Q: The target is the bacterial regulatory protein RecX: MGEDGAPRDERGAERNKRPEPSLKARALRFLAAREHSRVELARKLTRYTEDHDEIDRALDELAAKGWLSSRRFVESVVHRKSARLGAERIRQELRGHGIAAADSSEALDGLRASEGTRAYQLWLRRFGEVAEEPEARARQARFLIGRGFPAGIAQRIVRGAWQPTEDEGSEACGSSR

The starting design is a 63-residue minibinder: MSEKLLEELKKKIEEFRKKAKEKGGEEEVAAFIKFREPAIAKEDDKEYPYRDLIKALGDVLDL

Backbone model:
Amino acid sequence: MGEDGAPRDERGAERNKRPEPSLKARALRFLAAREHSRVELARKLTRYTEDHDEIDRALDELAAKGWLSSRRFVESVVHRKSARLGAERIRQELRGHGIAAADSSEALDGLRASEGTRAYQLWLRRFGEVAEEPEARARQARFLIGRGFPAGIAQRIVRGAWQPTEDEGSEACGSSR
Amino acid sequence: MSEKLLEELKKKIEEFRKKAKEKGGEEEVAAFIKFREPAIAKEDDKEYPYRDLIKALGDVLDL
Repeated sequence: MGEDGAPRDERGAERNKRPEPSLKARALRFLAAREHSRVELARKLTRYTEDHDEIDRALDELAAKGWLSSRRFVESVVHRKSARLGAERIRQELRGHGIAAADSSEALDGLRASEGTRAYQLWLRRFGEVAEEPEARARQARFLIGRGFPAGIAQRIVRGAWQPTEDEGSEACGSSR
Repeated sequence: MSEKLLEELKKKIEEFRKKAKEKGGEEEVAAFIKFREPAIAKEDDKEYPYRDLIKALGDVLDL
């Protein structure tokens, strides 16, 4: 009597051979779009599991293999933000991502070395010329300072006294004022 | 996009695939390249995404 293992569900027959992505594969998808901090990536992975140990294991493996890198994350933040933020604001953002000082110190040193040029270029794009009114110059300086640029650099830029030089010791006060 | 930069990227990817055959990790490499290639091909109006990818692959190759 009756055998008819009728194949009632072809979904089981095919198996399209597409396994569900592992947590590590999901993390690699995020990293493929851009660099991430560990904290940021861990938060994104909570959508797929509530097991934080599983997340930590996946991220530890990716870090050990070089896919997850605090140093590259730091460099990506610098690339995206250095045209609009001074070194101190970028340092604060990196601290908020839990980045250790050892992983950011070289990048921050580079930001400080280029700080005047970056502040000047931002000022040029935003304002374009030295304002004639002292109060306007003060507002421009506060804008740059609020973005994290040093006050001394900001003040020189808005007065038109900043010069693009690698030699910070060289004083450019040859102007007769 | 620079032809030299694109060629460097292709060389790095091929080097990585060869190394992954020896050490394992081919699935991670394939996934990483698969998700990045469309973005690079479609939105490459800057060289930075390619330099960033080359740097990441270099770090992985060194480990």

How does it sit on the target?

A: All structures and binding effects here are computed predictions, not measurements. The binder mainly uses its second and third helices. From helix 2, Phe32 lies against target Ala32 and Trp67, and Arg36 hydrogen-bonds to the target backbone. From helix 3, Leu57 and Val60 also meet target Trp67, Tyr48 rests on target His79, and Lys55 and Asp59 form salt bridges with target Glu75 and Arg72, respectively. This design is the first incumbent, the one each candidate is built on and compared with.

Q: How does the binder swap Glu28Leu alter the interaction?

A: The predicted interaction is diminished. Glu28, in helix 2, touches target Leu28 and forms salt bridges with target Lys24 and Lys65, despite the nearby negative charge of target Glu61. Leucine cannot pair with those lysines, which may explain the loss, though the candidate cannot be placed reliably.

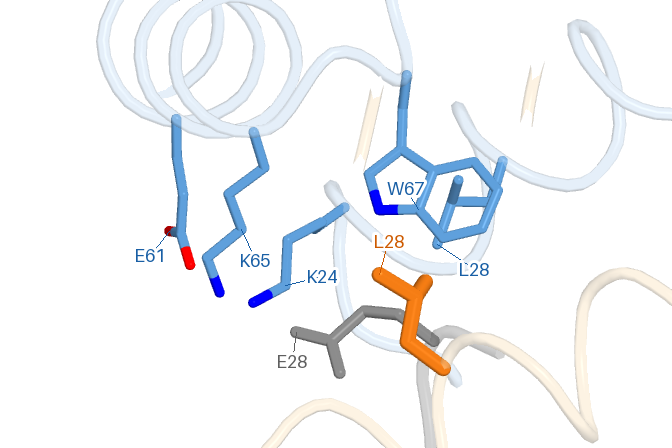
Glu28Leu laid onto the earlier pose, with the old side chain gray, the new one orange, and target Lys24, Glu61 and Lys65 blue. The close-ups each come from a single predicted structure, whose polar contacts are dashed; a bond that most other predictions lack is treated as absent in the text.

Q: What does Arg36Met mean for target engagement?

A: Probably weaker engagement. Arg36 lies against target Ala32 and hydrogen-bonds to its backbone. No dependable pose emerges with methionine, which is long but has no side-chain donor for that bond.

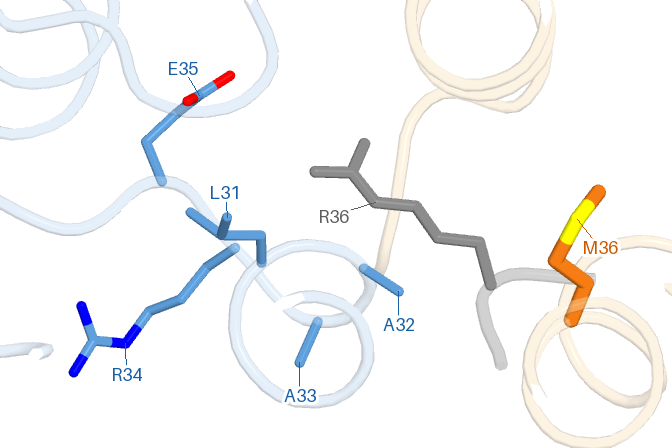
Arg36Met beside target residues Leu31 through Glu35.

Q: Does Arg36Thr reduce the binder's hold?

A: Yes, the predicted hold is reduced. Threonine can donate a hydrogen bond, but is probably too short to reach the backbone of target Ala32 as arginine does. Its own contacts are uncertain.

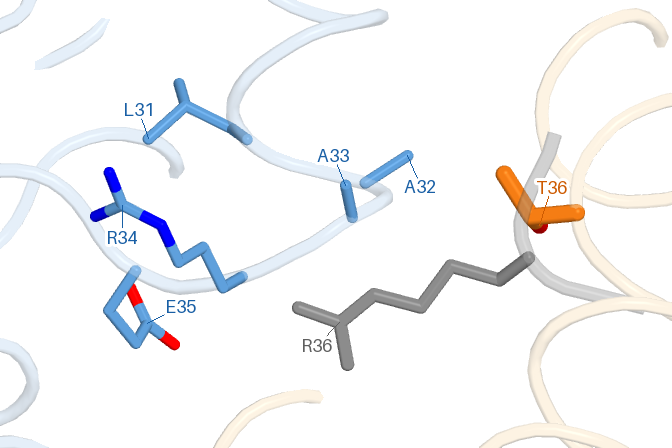
Arg36Thr laid onto the earlier pose, with target Leu31 through Glu35.

Q: After Phe32Asn, does binding go down?

A: Yes, computed binding goes down, and the binder's placement becomes unclear. The Phe32 ring covers nonpolar surface on target Ala32 and Trp67, for which a small polar amide is presumably a poor partner.

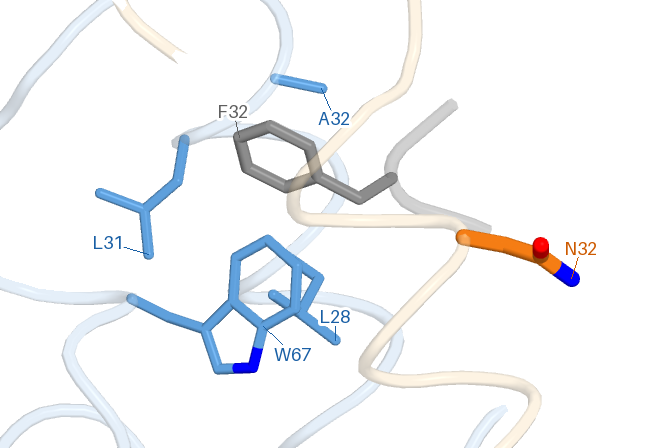
Phe32Asn laid onto the earlier pose, near target Ala32 and Trp67.

Q: Would Tyr48Asn make this a worse binder or a better one?

A: Worse, by prediction. Tyr48 sets its ring against target His79. The candidate yields no trustworthy arrangement, but asparagine likely offers the histidine too little surface.

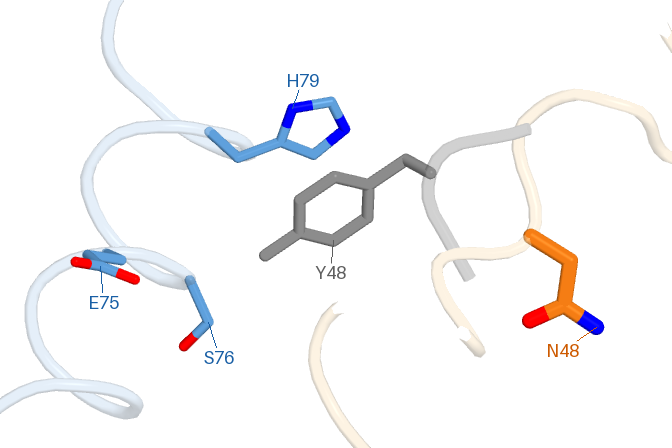
Tyr48Asn laid onto the earlier pose, with target Glu75, Ser76 and His79.

Q: Would Phe35Thr bind better or worse than the incumbent?

A: It is expected to bind worse, so the starting design stays. Phe35, in helix 2, leans on target Arg29. Losing the ring may matter in this design, although threonine's contacts cannot be read with confidence.

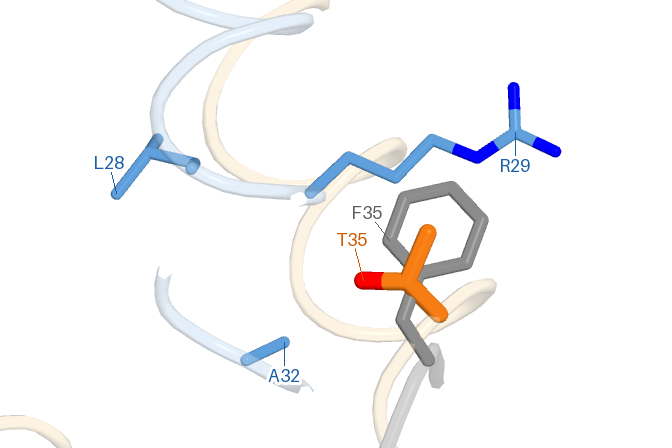
Phe35Thr near target Leu28, Arg29 and Ala32.

Q: How does Tyr48Trp alter the interaction?

A: The predicted interaction is greatly enhanced, and this candidate becomes the incumbent. Where tyrosine meets only target His79, tryptophan also covers Glu75 and Ser76 along the same target helix. Its broader ring system probably fits more of that surface.

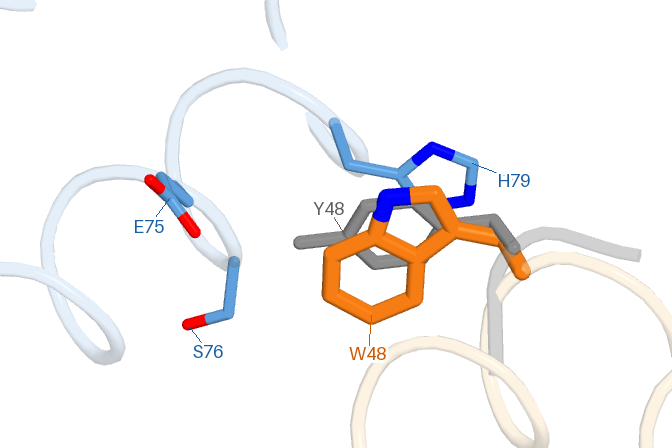
Tyr48Trp with target Glu75, Ser76 and His79.

Q: What follows for engagement if Gly25Met is added?

A: Probably stronger engagement, and Met25 is carried forward with Trp48. Glycine has no consistent target contact, while methionine just grazes target Trp67. Elsewhere, binder Asp45 comes to rest on target His79. So light a touch hardly explains the gain; replacing a flexible glycine may also steady helix 2.

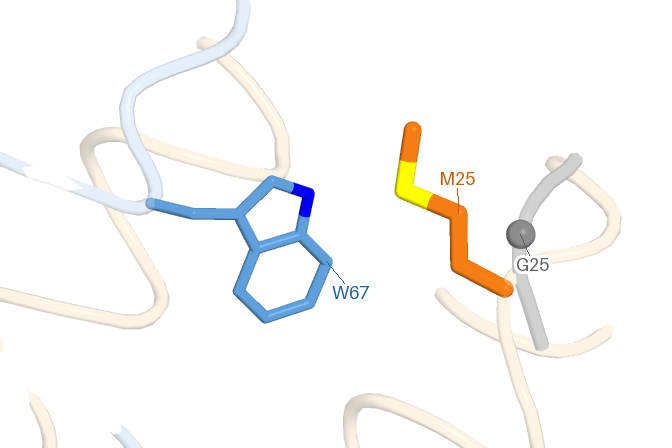
Gly25Met near target Trp67.

Q: Does Phe32Leu loosen the hold?

A: Yes, the modelled hold is looser. In the incumbent, Phe32 contacts target Leu31, Ala32 and Trp67. Leucine no longer reaches target Leu31, suggesting that size matters here as well as hydrophobicity. Binder Asp45 also leaves target His79, and binder Asp52 nears the like charge of target Glu75.

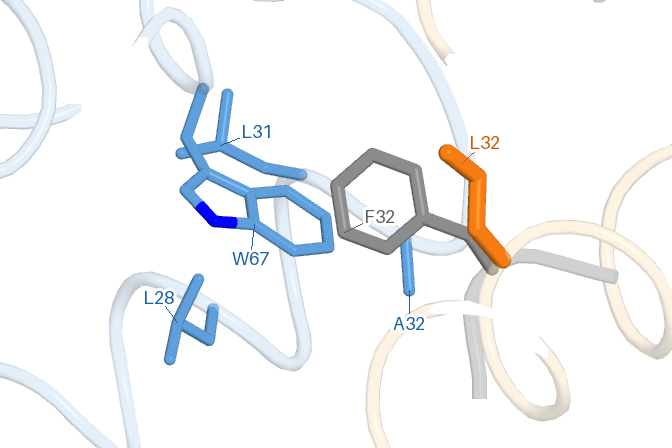
Phe32Leu among target Leu28, Leu31, Ala32 and Trp67.

Q: Does binding drop after Ala31Val?

A: Yes, it is predicted to drop. Binder Ala31 only brushes target Ala32, and valine brushes that residue and target Arg29. Neighbouring binder residues gain contacts with target Leu28 and Trp67, but binder Arg36 loses target Arg34, and binder Asp45 loses target His79. These mixed changes give no clear cause, though branched valine generally suits a helix less well than alanine.

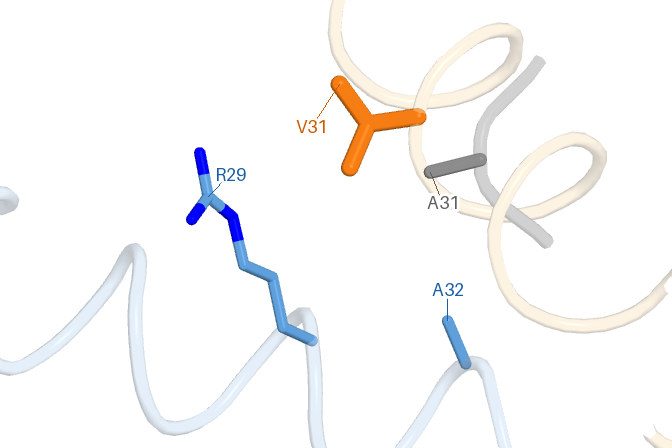
Ala31Val beside target Arg29 and Ala32.

Q: Would Val60Thr make binding worse or better?

A: Far worse, as modelled. Both side chains sit against target Trp67, but threonine puts a hydroxyl in place of a methyl, and burying that polar group beside the ring may be costly. Binder Arg36 and Asp45 also lose their packing against target Arg34 and His79, respectively.

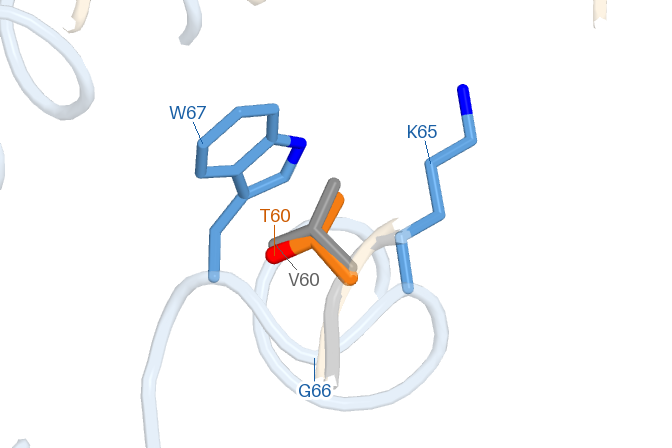
Val60Thr with target Lys65, Gly66 and Trp67.

Q: Would Pro49His bind better or worse than the incumbent?

A: Better, by prediction, so His49 joins Met25 and Trp48. Proline makes no lasting target contact, and histidine only skims target His79. However, binder Asp45 now hydrogen-bonds to that target histidine, binder Phe32 reaches target Leu28, and binder Arg36 shifts its packing from target Arg34 to Ala32. The benefit may be indirect, with the start of helix 3 and the adjoining loop settling differently without proline.

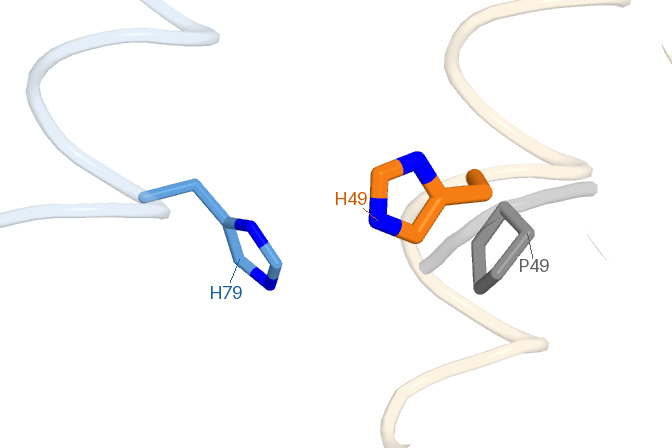
Pro49His near target His79.

Q: How does Arg36Met alter the interaction in this incumbent?

A: The computed interaction is greatly diminished. Here Arg36 hydrogen-bonds to the backbone of target Leu31 and Ala32 and forms a salt bridge with target Glu35. Methionine can do neither, and the binder adopts another pose, with Met36 against target Ala141 and Ile145. That suggests arginine helps specify where the binder docks.

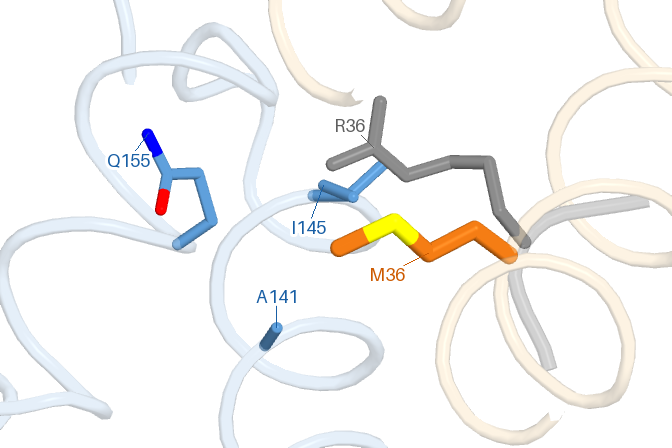
Arg36Met with the old binder laid onto the new pose, near target Ala141, Ile145 and Gln155.

Q: What is the consequence of Arg36Leu for engagement?

A: Probably much weaker engagement. Leucine gives up arginine's hydrogen bonds and salt bridge and finds no steady partner. Despite some new contacts elsewhere, binder Trp48 slips off target Glu75 and Ser76. Together with methionine and threonine, this points to a need for reach combined with a charged, hydrogen-bonding tip.

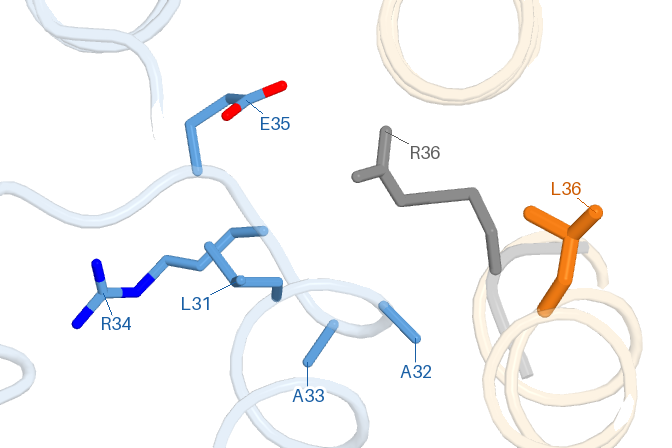
Arg36Leu beside target Leu31 through Glu35.

Q: Does Ala56Glu reduce the hold?

A: Yes, the expected hold falls sharply. Ala56, in helix 3, tucks against target Arg72. Glutamate could in principle pair with that arginine, but no reliable pose results. There may be too little room, or too much negative charge near target Glu35.

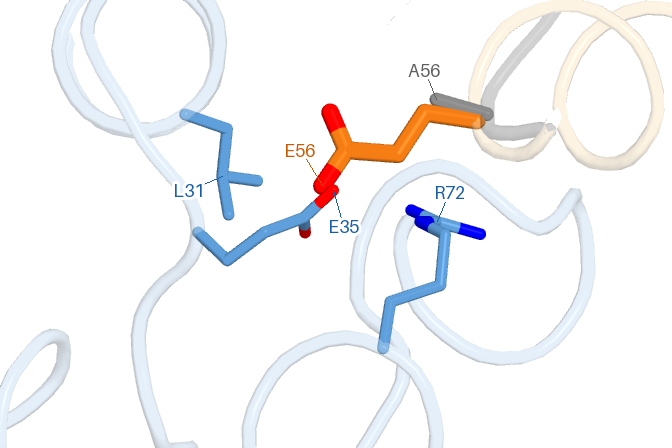
Ala56Glu laid onto the earlier pose, with target Leu31, Glu35 and Arg72.

Q: Does binding go down with Phe32Glu?

A: Yes, predicted binding goes down steeply, leaving no convincing placement. The incumbent's Phe32 nestles among target Leu28, Leu31, Ala32 and Trp67. Glutamate would remove the ring and bring a charge into this hydrophobic patch, and both are likely penalties.

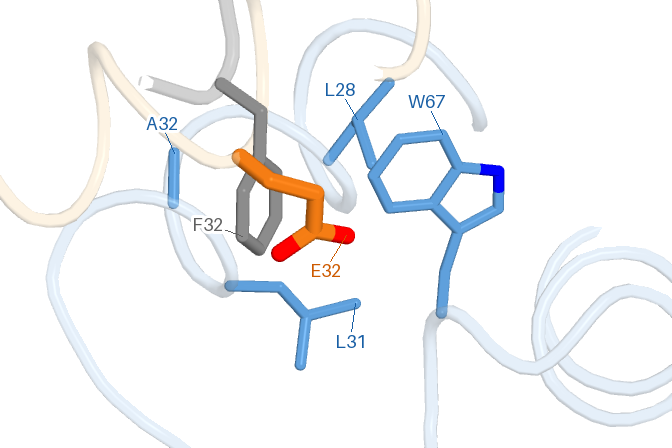
Phe32Glu laid onto the earlier pose, among target Leu28, Leu31, Ala32 and Trp67.

Q: Would Trp48Leu make the binder worse or better?

A: Much worse, in the prediction. Leucine still touches target His79 but misses target Glu75 and Ser76. The hydrogen bond from binder Asp45 to target His79 disappears, as does the salt bridge from binder Arg36 to target Glu35. Like asparagine and tyrosine, leucine seems to lack the breadth this site favors.

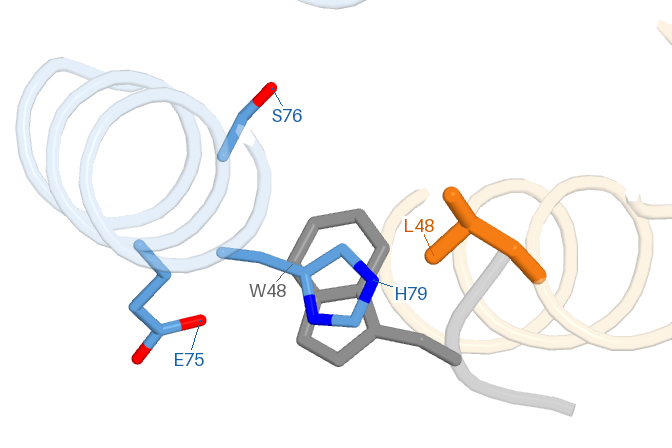
Trp48Leu with target Glu75, Ser76 and His79.

Q: Would Phe35Thr bind better or worse than the present incumbent?

A: Neither; predicted binding is about the same, and the incumbent stays. Threonine trades the ring's contact with target Arg29 for contacts with target Ala32 and Ala33. The same swap sets the starting design back, so a better-anchored interface may depend less on this ring.

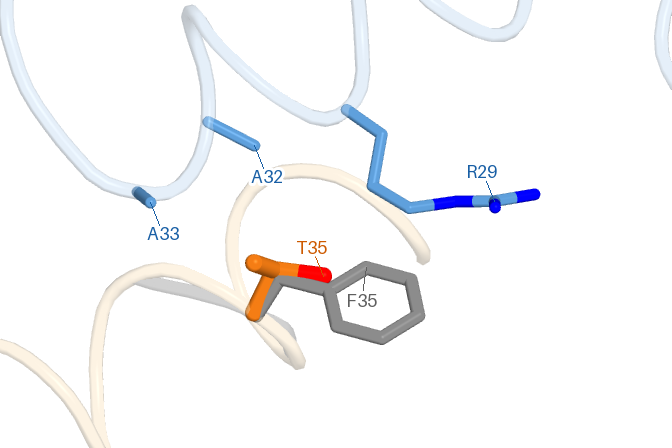
Phe35Thr near target Arg29, Ala32 and Ala33.

Q: Which design comes out best overall?

A: Gly25Met/Tyr48Trp/Pro49His, which is predicted to bind far better than the start and has a confidently modelled interface. Its sequence is: MSEKLLEELKKKIEEFRKKAKEKGMEEEVAAFIKFREPAIAKEDDKEWHYRDLIKALGDVLDL

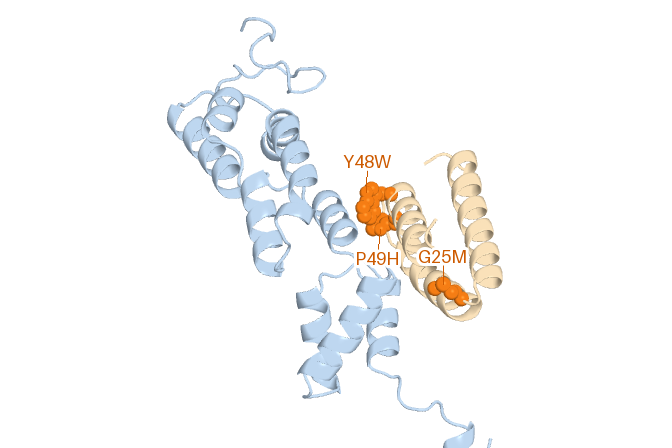
The final complex, with the target pale blue, the binder pale orange, and the side chains from Gly25Met/Tyr48Trp/Pro49His as orange spheres.

Q: What does this target want from a binder?

A: On helix 2, the predictions favor phenylalanine at 32, for the hydrophobic patch around target Leu31 and Trp67, and arginine at 36, for the target's backbone and Glu35. On helix 3, they favor tryptophan at 48 across target Glu75, Ser76 and His79, a small alanine at 56 against target Arg72, and nonpolar valine at 60 against target Trp67. Binder Lys55 and Asp59 keep their salt bridges, though no swap tests them.

Methionine at 25 and histidine at 49 are preferred to glycine and proline, perhaps for the binder's own shape, while the need for a ring at 35 depends on the rest of the design. The predictions argue against smaller side chains at 32 or 48, uncharged ones at 36, polar ones facing target Trp67, glutamate at 56, leucine at 28 and valine at 31.